Tuning a minibinder against a Rickettsia polymerase, swap by swap

The target is a poly-beta-hydroxybutyrate polymerase family protein from Rickettsia.

Target sequence: MYNIPHETIINNFKEIADKYQELIVHLMQGKGSIIPQNLINSDKNRIIATLMVEQFWANPEKFCSINAQYIEKLRELTTNAFVKFVGSPAKAIFSPDNRDKRFKDSLWEENAYFDFVKQYYLLSAEWLKKNIDQYELSDDLKQHLDFLTRHFIDAFSPSNFAFCNPKVLRETLESGGRI

Starting binder: STAELFENLKRRIIRKIDDDDDDDDDDKRLFYFSALNFAFFIAFLLGISDDDDDNEEIVRKFARKFDEL

This is the structural model for those sequences.
Amino acid sequence: MYNIPHETIINNFKEIADKYQELIVHLMQGKGSIIPQNLINSDKNRIIATLMVEQFWANPEKFCSINAQYIEKLRELTTNAFVKFVGSPAKAIFSPDNRDKRFKDSLWEENAYFDFVKQYYLLSAEWLKKNIDQYELSDDLKQHLDFLTRHFIDAFSPSNFAFCNPKVLRETLESGGRI
Amino acid sequence: STAELFENLKRRIIRKIDDDDDDDDDDKRLFYFSALNFAFFIAFLLGISDDDDDNEEIVRKFARKFDEL
Repeated sequence: MYNIPHETIINNFKEIADKYQELIVHLMQGKGSIIPQNLINSDKNRIIATLMVEQFWANPEKFCSINAQYIEKLRELTTNAFVKFVGSPAKAIFSPDNRDKRFKDSLWEENAYFDFVKQYYLLSAEWLKKNIDQYELSDDLKQHLDFLTRHFIDAFSPSNFAFCNPKVLRETLESGGRI
Repeated sequence: STAELFENLKRRIIRKIDDDDDDDDDDKRLFYFSALNFAFFIAFLLGISDDDDDNEEIVRKFARKFDEL
């Protein structure tokens, strides 16, 4: 079995983090259009951020275990994607909920690139939920954070972006790149 | 601006990950990876397009702890 070094995984994540920061800026400026601005600009967000900063630094080891699990699952996923990319079958590690209609096109499973992007998104969504569950917040702040996090996760779905949506890319390639 | 503070913080964290090329220091890399993901979510919560002094202070408070490491 081909092993991918953890440094390669972390380096790939650094590139992804750059791209997601750019997407966050565009979403906060209203360019993404999915997250309501009143949720993004709520005073509760500042209160939650302050508590999260305090709790993170009070016990950073609490979060490292979840992130170690995330890195290991990323390694498995990257290995899975490489296996599929060279033409061998590999079982999905993460599958969307049956009610999730965003990933119904067969290319989300049949193409190694789109399959990786889908599973990476689902893994990262699960990981984010686990991280925010570690913070001790009042019921009101927790409910607000959960609602905002759900919108954040949905906004980052690869099905929303042309470069990650196989239907959009297929149509673009078949049209000869005419935009 | 809050966006500039987050960009500087992101680059500092990434530099720490890169500076630690020793294969035996996976715990330190895991810590800075965790800090990077936390910074990413804090940027989202604070709406980095807002140039609010209160938001900047939260970012500076988080960033100052890295100076202690």

All structures and binding changes here are computed predictions, not measurements.

The first trial makes three swaps in the binder: F41Y, S49K and F62P. F41, in the second helix, rests against target M52, L128, I132 and L145. F62, in the third, covers target V53, F56 and W57, while loop residue S49 has no regular partner. The variant scores far below the starting design, and the model cannot place it reliably. A helix-breaking proline is a plausible cause, though the swaps cannot be separated.

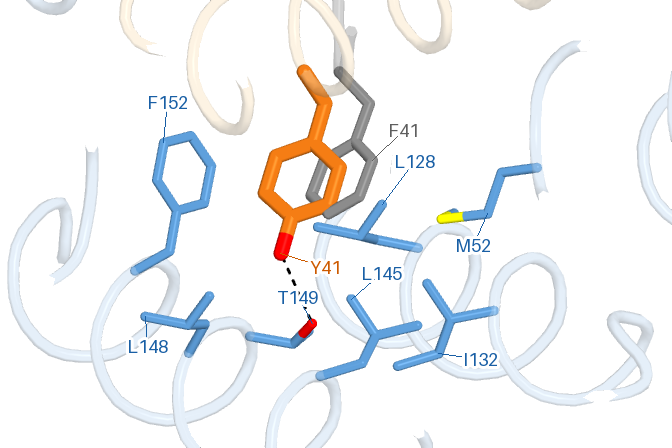
F41Y near target M52, L128, I132 and L145, with the old side chain gray, the new one orange and target residues blue. Each close-up shows one of several predicted models, with close polar atoms joined by dashes; the text follows the consensus of the predictions, so the two can differ.

The next trial combines N37L, F44Y and F62G. N37 touches target F13 and W127, F44 meets target I35, L148 and F152, and F62 lies on the patch around target W57. This design is predicted to bind more weakly. L37 keeps only W127, Y44 retains F152 and hydrogen-bonds to the backbone of L148, and G62 hardly reaches W57. Lost nonpolar contact probably outweighs the new bond.

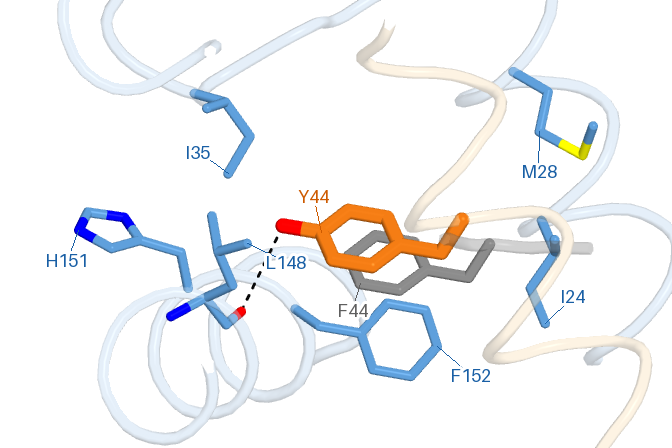
F44Y beside target I35, L148 and F152.

E7L replaces a first-helix glutamate that hydrogen-bonds to target Q21. The swap is computed to be highly favorable, and it becomes the current lead. L7 lies against target Q21 and V25, binder F6 settles onto target I24, and binder S49 and D50 reach target S42. Leucine likely suits this largely nonpolar stretch better than a charge does, helping to seat the first helix.

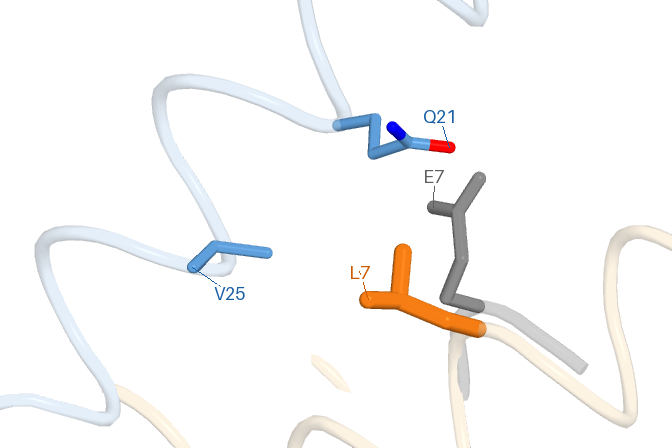
E7L with target Q21 and V25.

G47P changes a second-helix glycine that just grazes target L27 and M28. The result is expected to be a much weaker binder than the current lead. P47 only brushes target N41, while binder T2 and A3 leave target M28 and F6 leaves target I24. Proline may distort the helix or crowd a tight spot, dislodging the neighboring first helix.

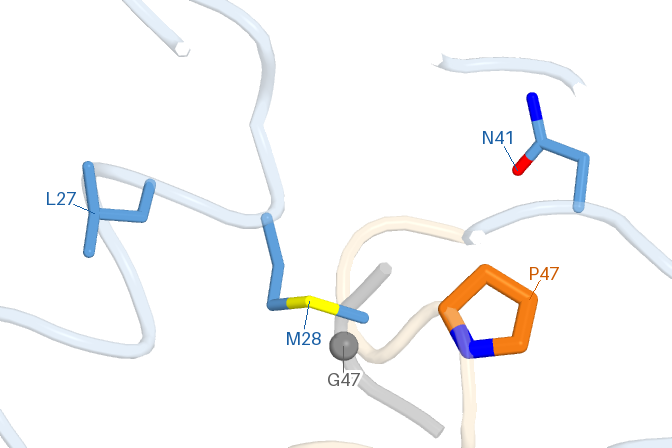
G47P near target L27, M28 and N41.

Another trial joins G47P with I48L and D54E. Beside the lightly touching glycine, I48 contacts target L148, and D54, in the third helix, skims target R46. Together they are predicted to be very harmful. E54 forms a salt bridge with R46, but P47 has no lasting partner, L48 moves to target M28, and the start of the first helix lets go again. The proline could account for this, since it does similar damage alone.

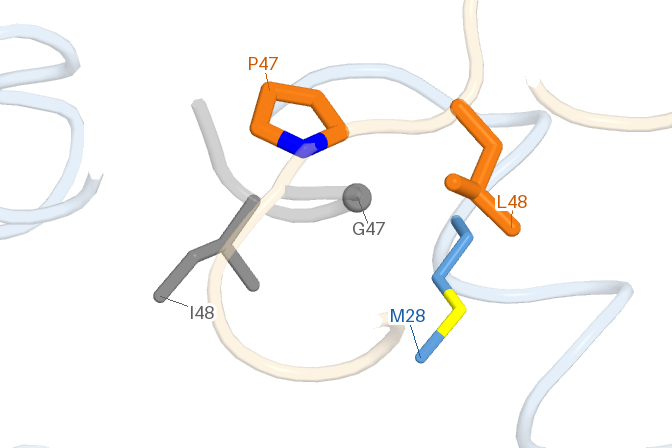
I48L and G47P near target M28, with the old binder laid onto the new pose.

I58W enlarges a third-helix residue that sits against target R46 and A49. It scores far below the current lead, and no dependable binding arrangement emerges. Tryptophan is probably too bulky for the space isoleucine fills between the helices.

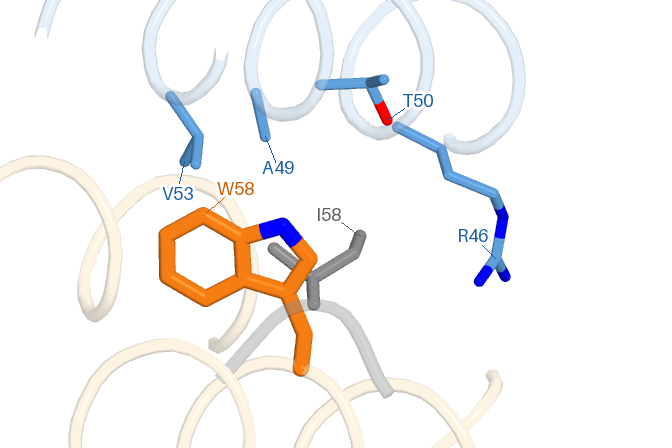
I58W among target R46, A49, T50 and V53.

Next come K10R, G47D and I48F. K10 touches target A17, pairs with target D18 and hydrogen-bonds to target Q21. G47 lies near target L27 and M28, and I48 on target L148. The combination is computed to be strongly unfavorable. R10 forms salt bridges with target D18 and E22, F48 shifts to target V25 and M28, and D47 makes only glancing contact. Binder T2, A3 and F6 lose their partners, perhaps displaced by the larger residues at 47 and 48.

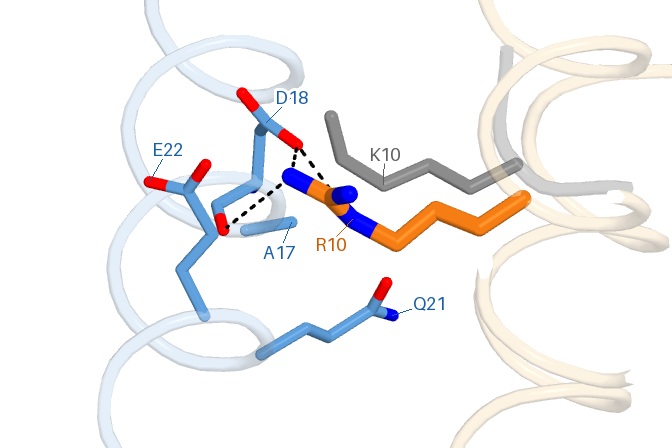
K10R with target A17, D18, Q21 and E22.

A35Q, F41Y and L45F all alter the second helix, where A35 touches target F56, F41 fills the pocket around target M52 and L128, and L45 meets target A49. The model expects a far weaker binder and finds no convincing way to dock it. Each swap adds bulk, so overcrowding is a reasonable guess.

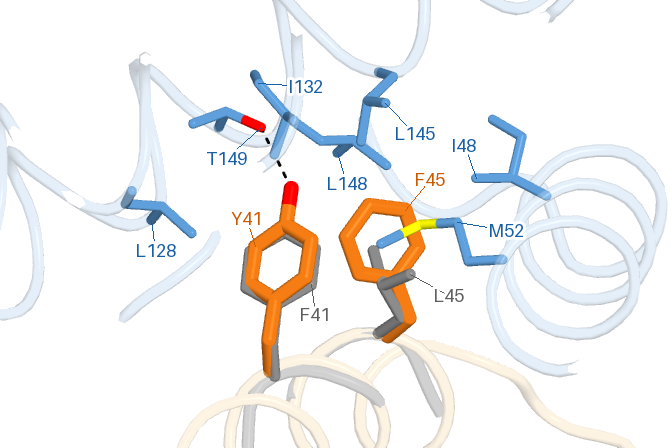
F41Y and L45F near target I48, M52, L128 and L145.

The following trial brings F38A, F41I and D54E. F38 spans target M52, V53, F56 and Y135, F41 reaches target M52, L128, I132 and L145, and D54 is at the edge of target R46. This variant is predicted to bind more tightly and takes over as the current lead, carrying all three swaps along with L7. A38 touches F56, I41 keeps M52 and L128, and E54 lies against R46. Binder S34, A43 and L45 gain contacts with target C64, I24 and I48, respectively. Smaller side chains may let the helix sit more snugly, but no single swap can be credited.

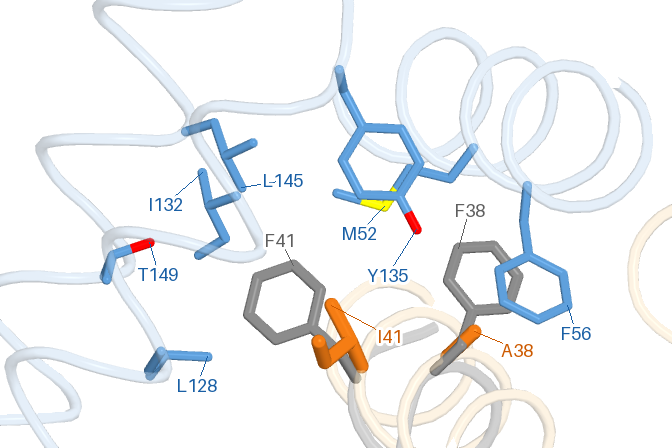
F41I and F38A near target M52, F56, L128 and Y135.

G47P is then tried on this new background, where the glycine still skims target L27 and M28. It is predicted to be very harmful here too. P47 scarcely meets target I40, and although binder L45 gains a backbone hydrogen bond to target N45, the first helix loses its hold on target M28 and I24. Trimming positions 38 and 41 apparently does not make proline acceptable.

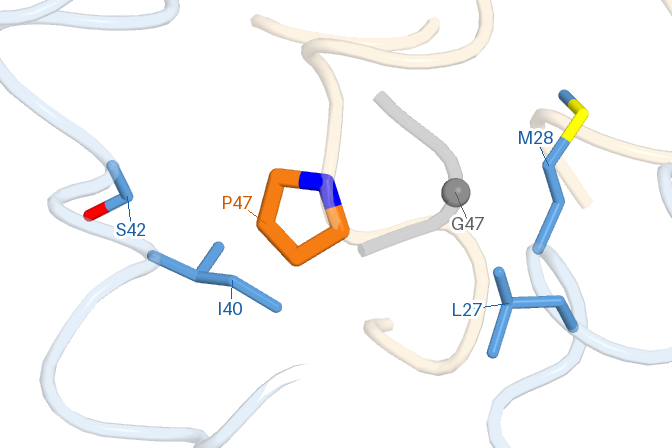
G47P near target L27, M28, I40 and S42.

A further trial groups L5A, F44A and G47P. L5 has no consistent target contact, F44 nestles against target L27, I34 and F152, and G47 is close to target M28. The design scores below the current lead, and the binder shifts position. A44 keeps only F152, while P47 finds target I35 and I40 and makes a backbone hydrogen bond to target N45. These contacts may partly offset the loss of binder F6 and L7 from target I24 and Q21.

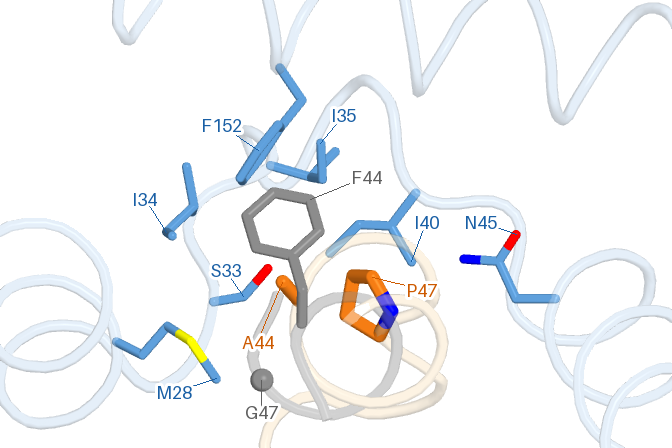
F44A and G47P near target I34, I35, I40, N45 and F152.

R15K exchanges one positive residue for another at a first-helix position with no stable target contact. It is predicted to be harmless, with no real gain, and is not kept. The lysine also stays clear of the target, which likely explains the indifference.

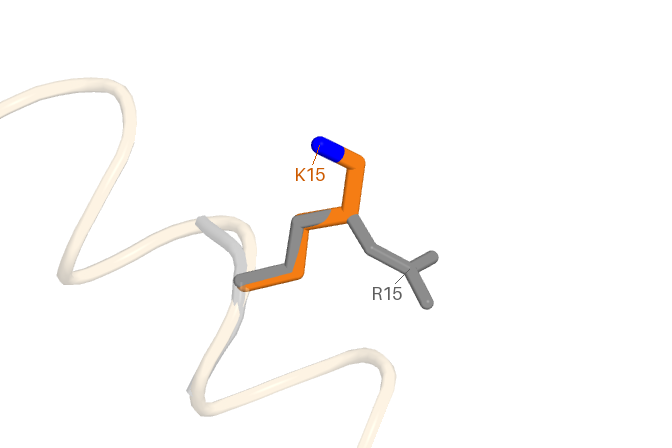
R15K, with no target residue close enough to draw.

I41Y puts an aromatic ring where isoleucine touches target M52 and L128. It scores about level with the current lead, so I41 stays. Y41 keeps those partners, extends to target I132, T149 and F152, and hydrogen-bonds to T149, yet the extra contacts bring no predicted benefit. The earlier poor results with Y41 may therefore reflect its companion swaps, or the bulky binder F38 then beside it.

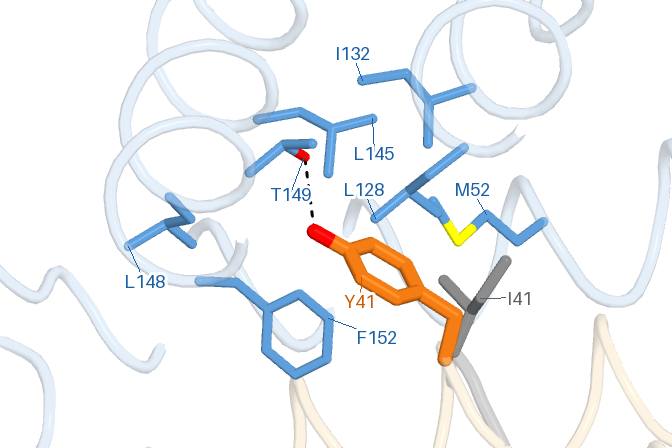
I41Y among target M52, L128, I132, T149 and F152.

D24G removes a charge from a binder loop, at a site with no regular target partner. Predicted binding is essentially unchanged, and the swap is left behind. Glycine makes no steady contact either, so this position probably contributes little.

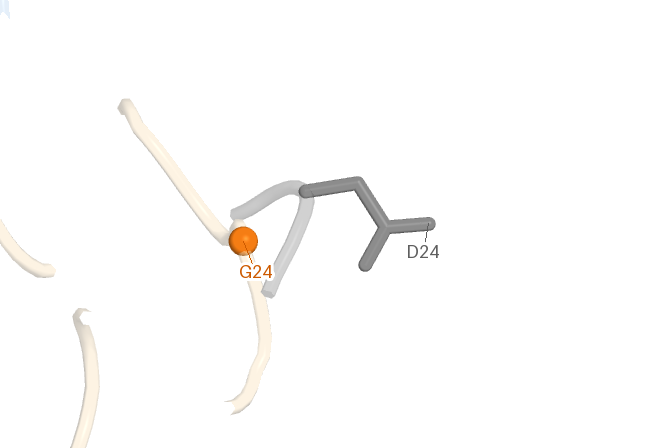
D24G, with no target residue near enough to show.

Another trial combines I14Q, L36A and I48L. I14 brushes target K14, L36 has no settled target contact, and I48 sits against target I40 and L148. The set is computed to be unfavorable. Q14 and A36 do not engage the target, and L48 keeps only L148. Binder T2, F6 and L7 also lose contacts, even with G47 intact. The swaps may disturb how the binder's helices fit together, though the contacts do not single out a cause.

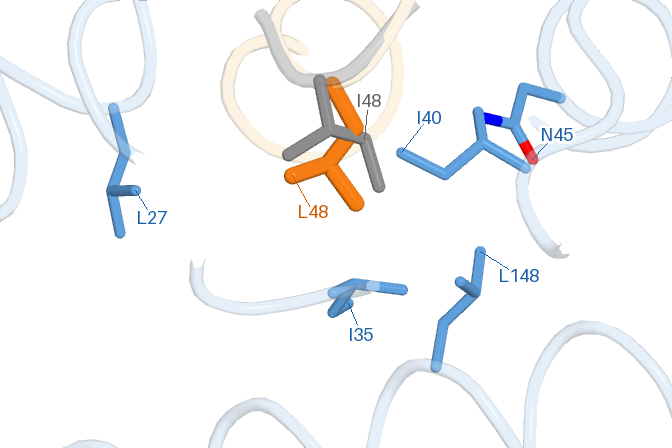
I48L near target L27, I35, I40 and L148.

F6S, G47P and I48L are tested together. F6 rests on target I24, G47 borders target L27 and M28, and I48 bridges target I40 and L148. The variant is predicted to bind far more weakly. S6 has no steady partner, P47 presses on target M28 and Q29, and L48 holds only L148. With binder T2, A3 and L7 losing contacts too, removing the ring probably compounds the proline's disruption.

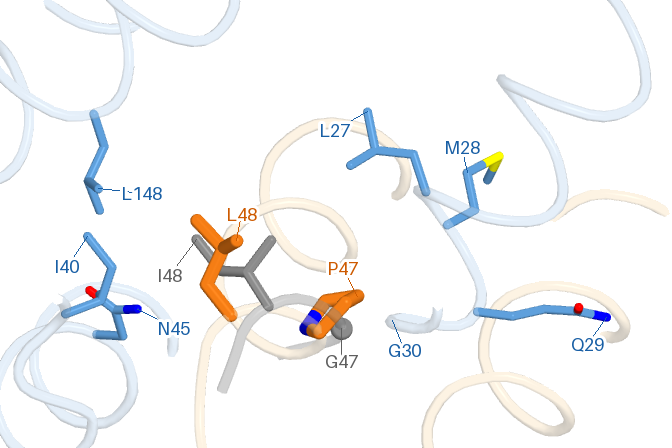
I48L and G47P near target M28, Q29, I40 and L148.

D27E arrives with F44A and G47P. D27, in the second helix, has no lasting target contact, F44 touches target L27, I34 and F152, and G47 lies just beside target M28. This design scores well below the current lead, by a large margin. E27 stays unengaged, A44 retains only F152, and P47 grazes target I40 and N45. The first helix again slips off target M28 and I24, suggesting the proline is largely responsible.

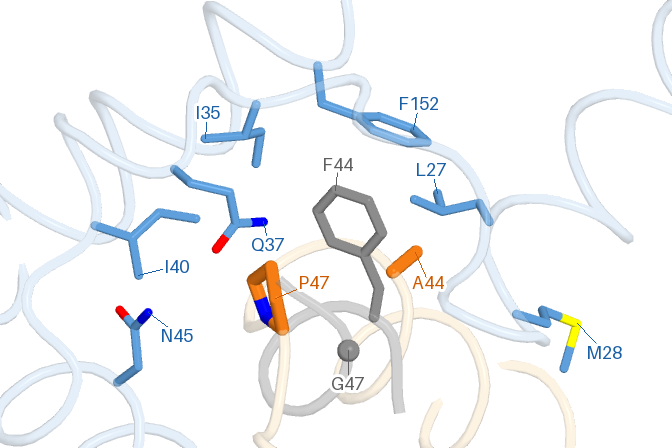
F44A and G47P near target L27, M28, I40, N45 and F152.

The best design overall carries E7L, F38A, F41I and D54E. It is expected to be a much stronger binder than the starting design, and its modelled interface is confident.

Final binder: STAELFLNLKRRIIRKIDDDDDDDDDDKRLFYFSALNAAFIIAFLLGISDDDDENEEIVRKFARKFDEL

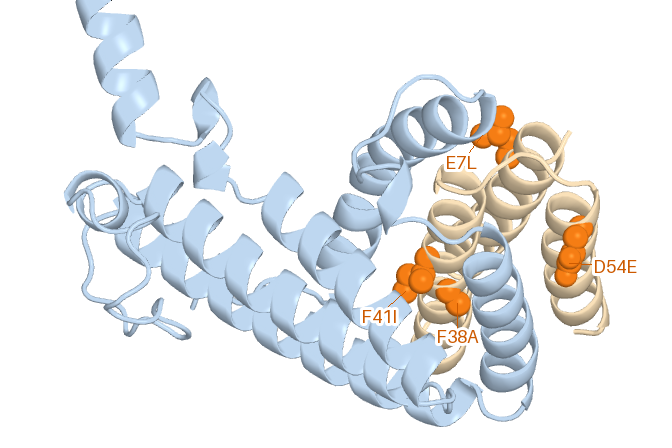
The whole final complex, with the target pale blue, the binder pale orange and side chains that differ from the start as orange spheres.

The predictions favor a mostly nonpolar interface across all three binder helices. In the first, leucine at 7 against target Q21 and V25 is the clearest gain, accompanied by F6 on target I24 and T2 and A3 on target M28. In the second, L30, F31, F33 and F40 provide broad contact, while F44 and I48 meet the region around target F152 and L148. The preferred design pairs alanine at 38 with isoleucine at 41, by target F56, M52 and L128, and tyrosine at 41 does about as well there. In the third, a medium-sized I58 fits against target A49, and the rings of F62 and F66 cover target W57.

Polar residues complete the modelled interface: binder K10 and D18 pair with target D18 and K14, and binder D50, E54 and N55 gather around target R46. Positions 15 and 24 appear tolerant. The predictions argue for keeping glycine at 47 and against proline there or tryptophan at 58. Less certainly, since these changes came only in groups, they discourage removing the rings at 6, 44 and 62 or replacing I48.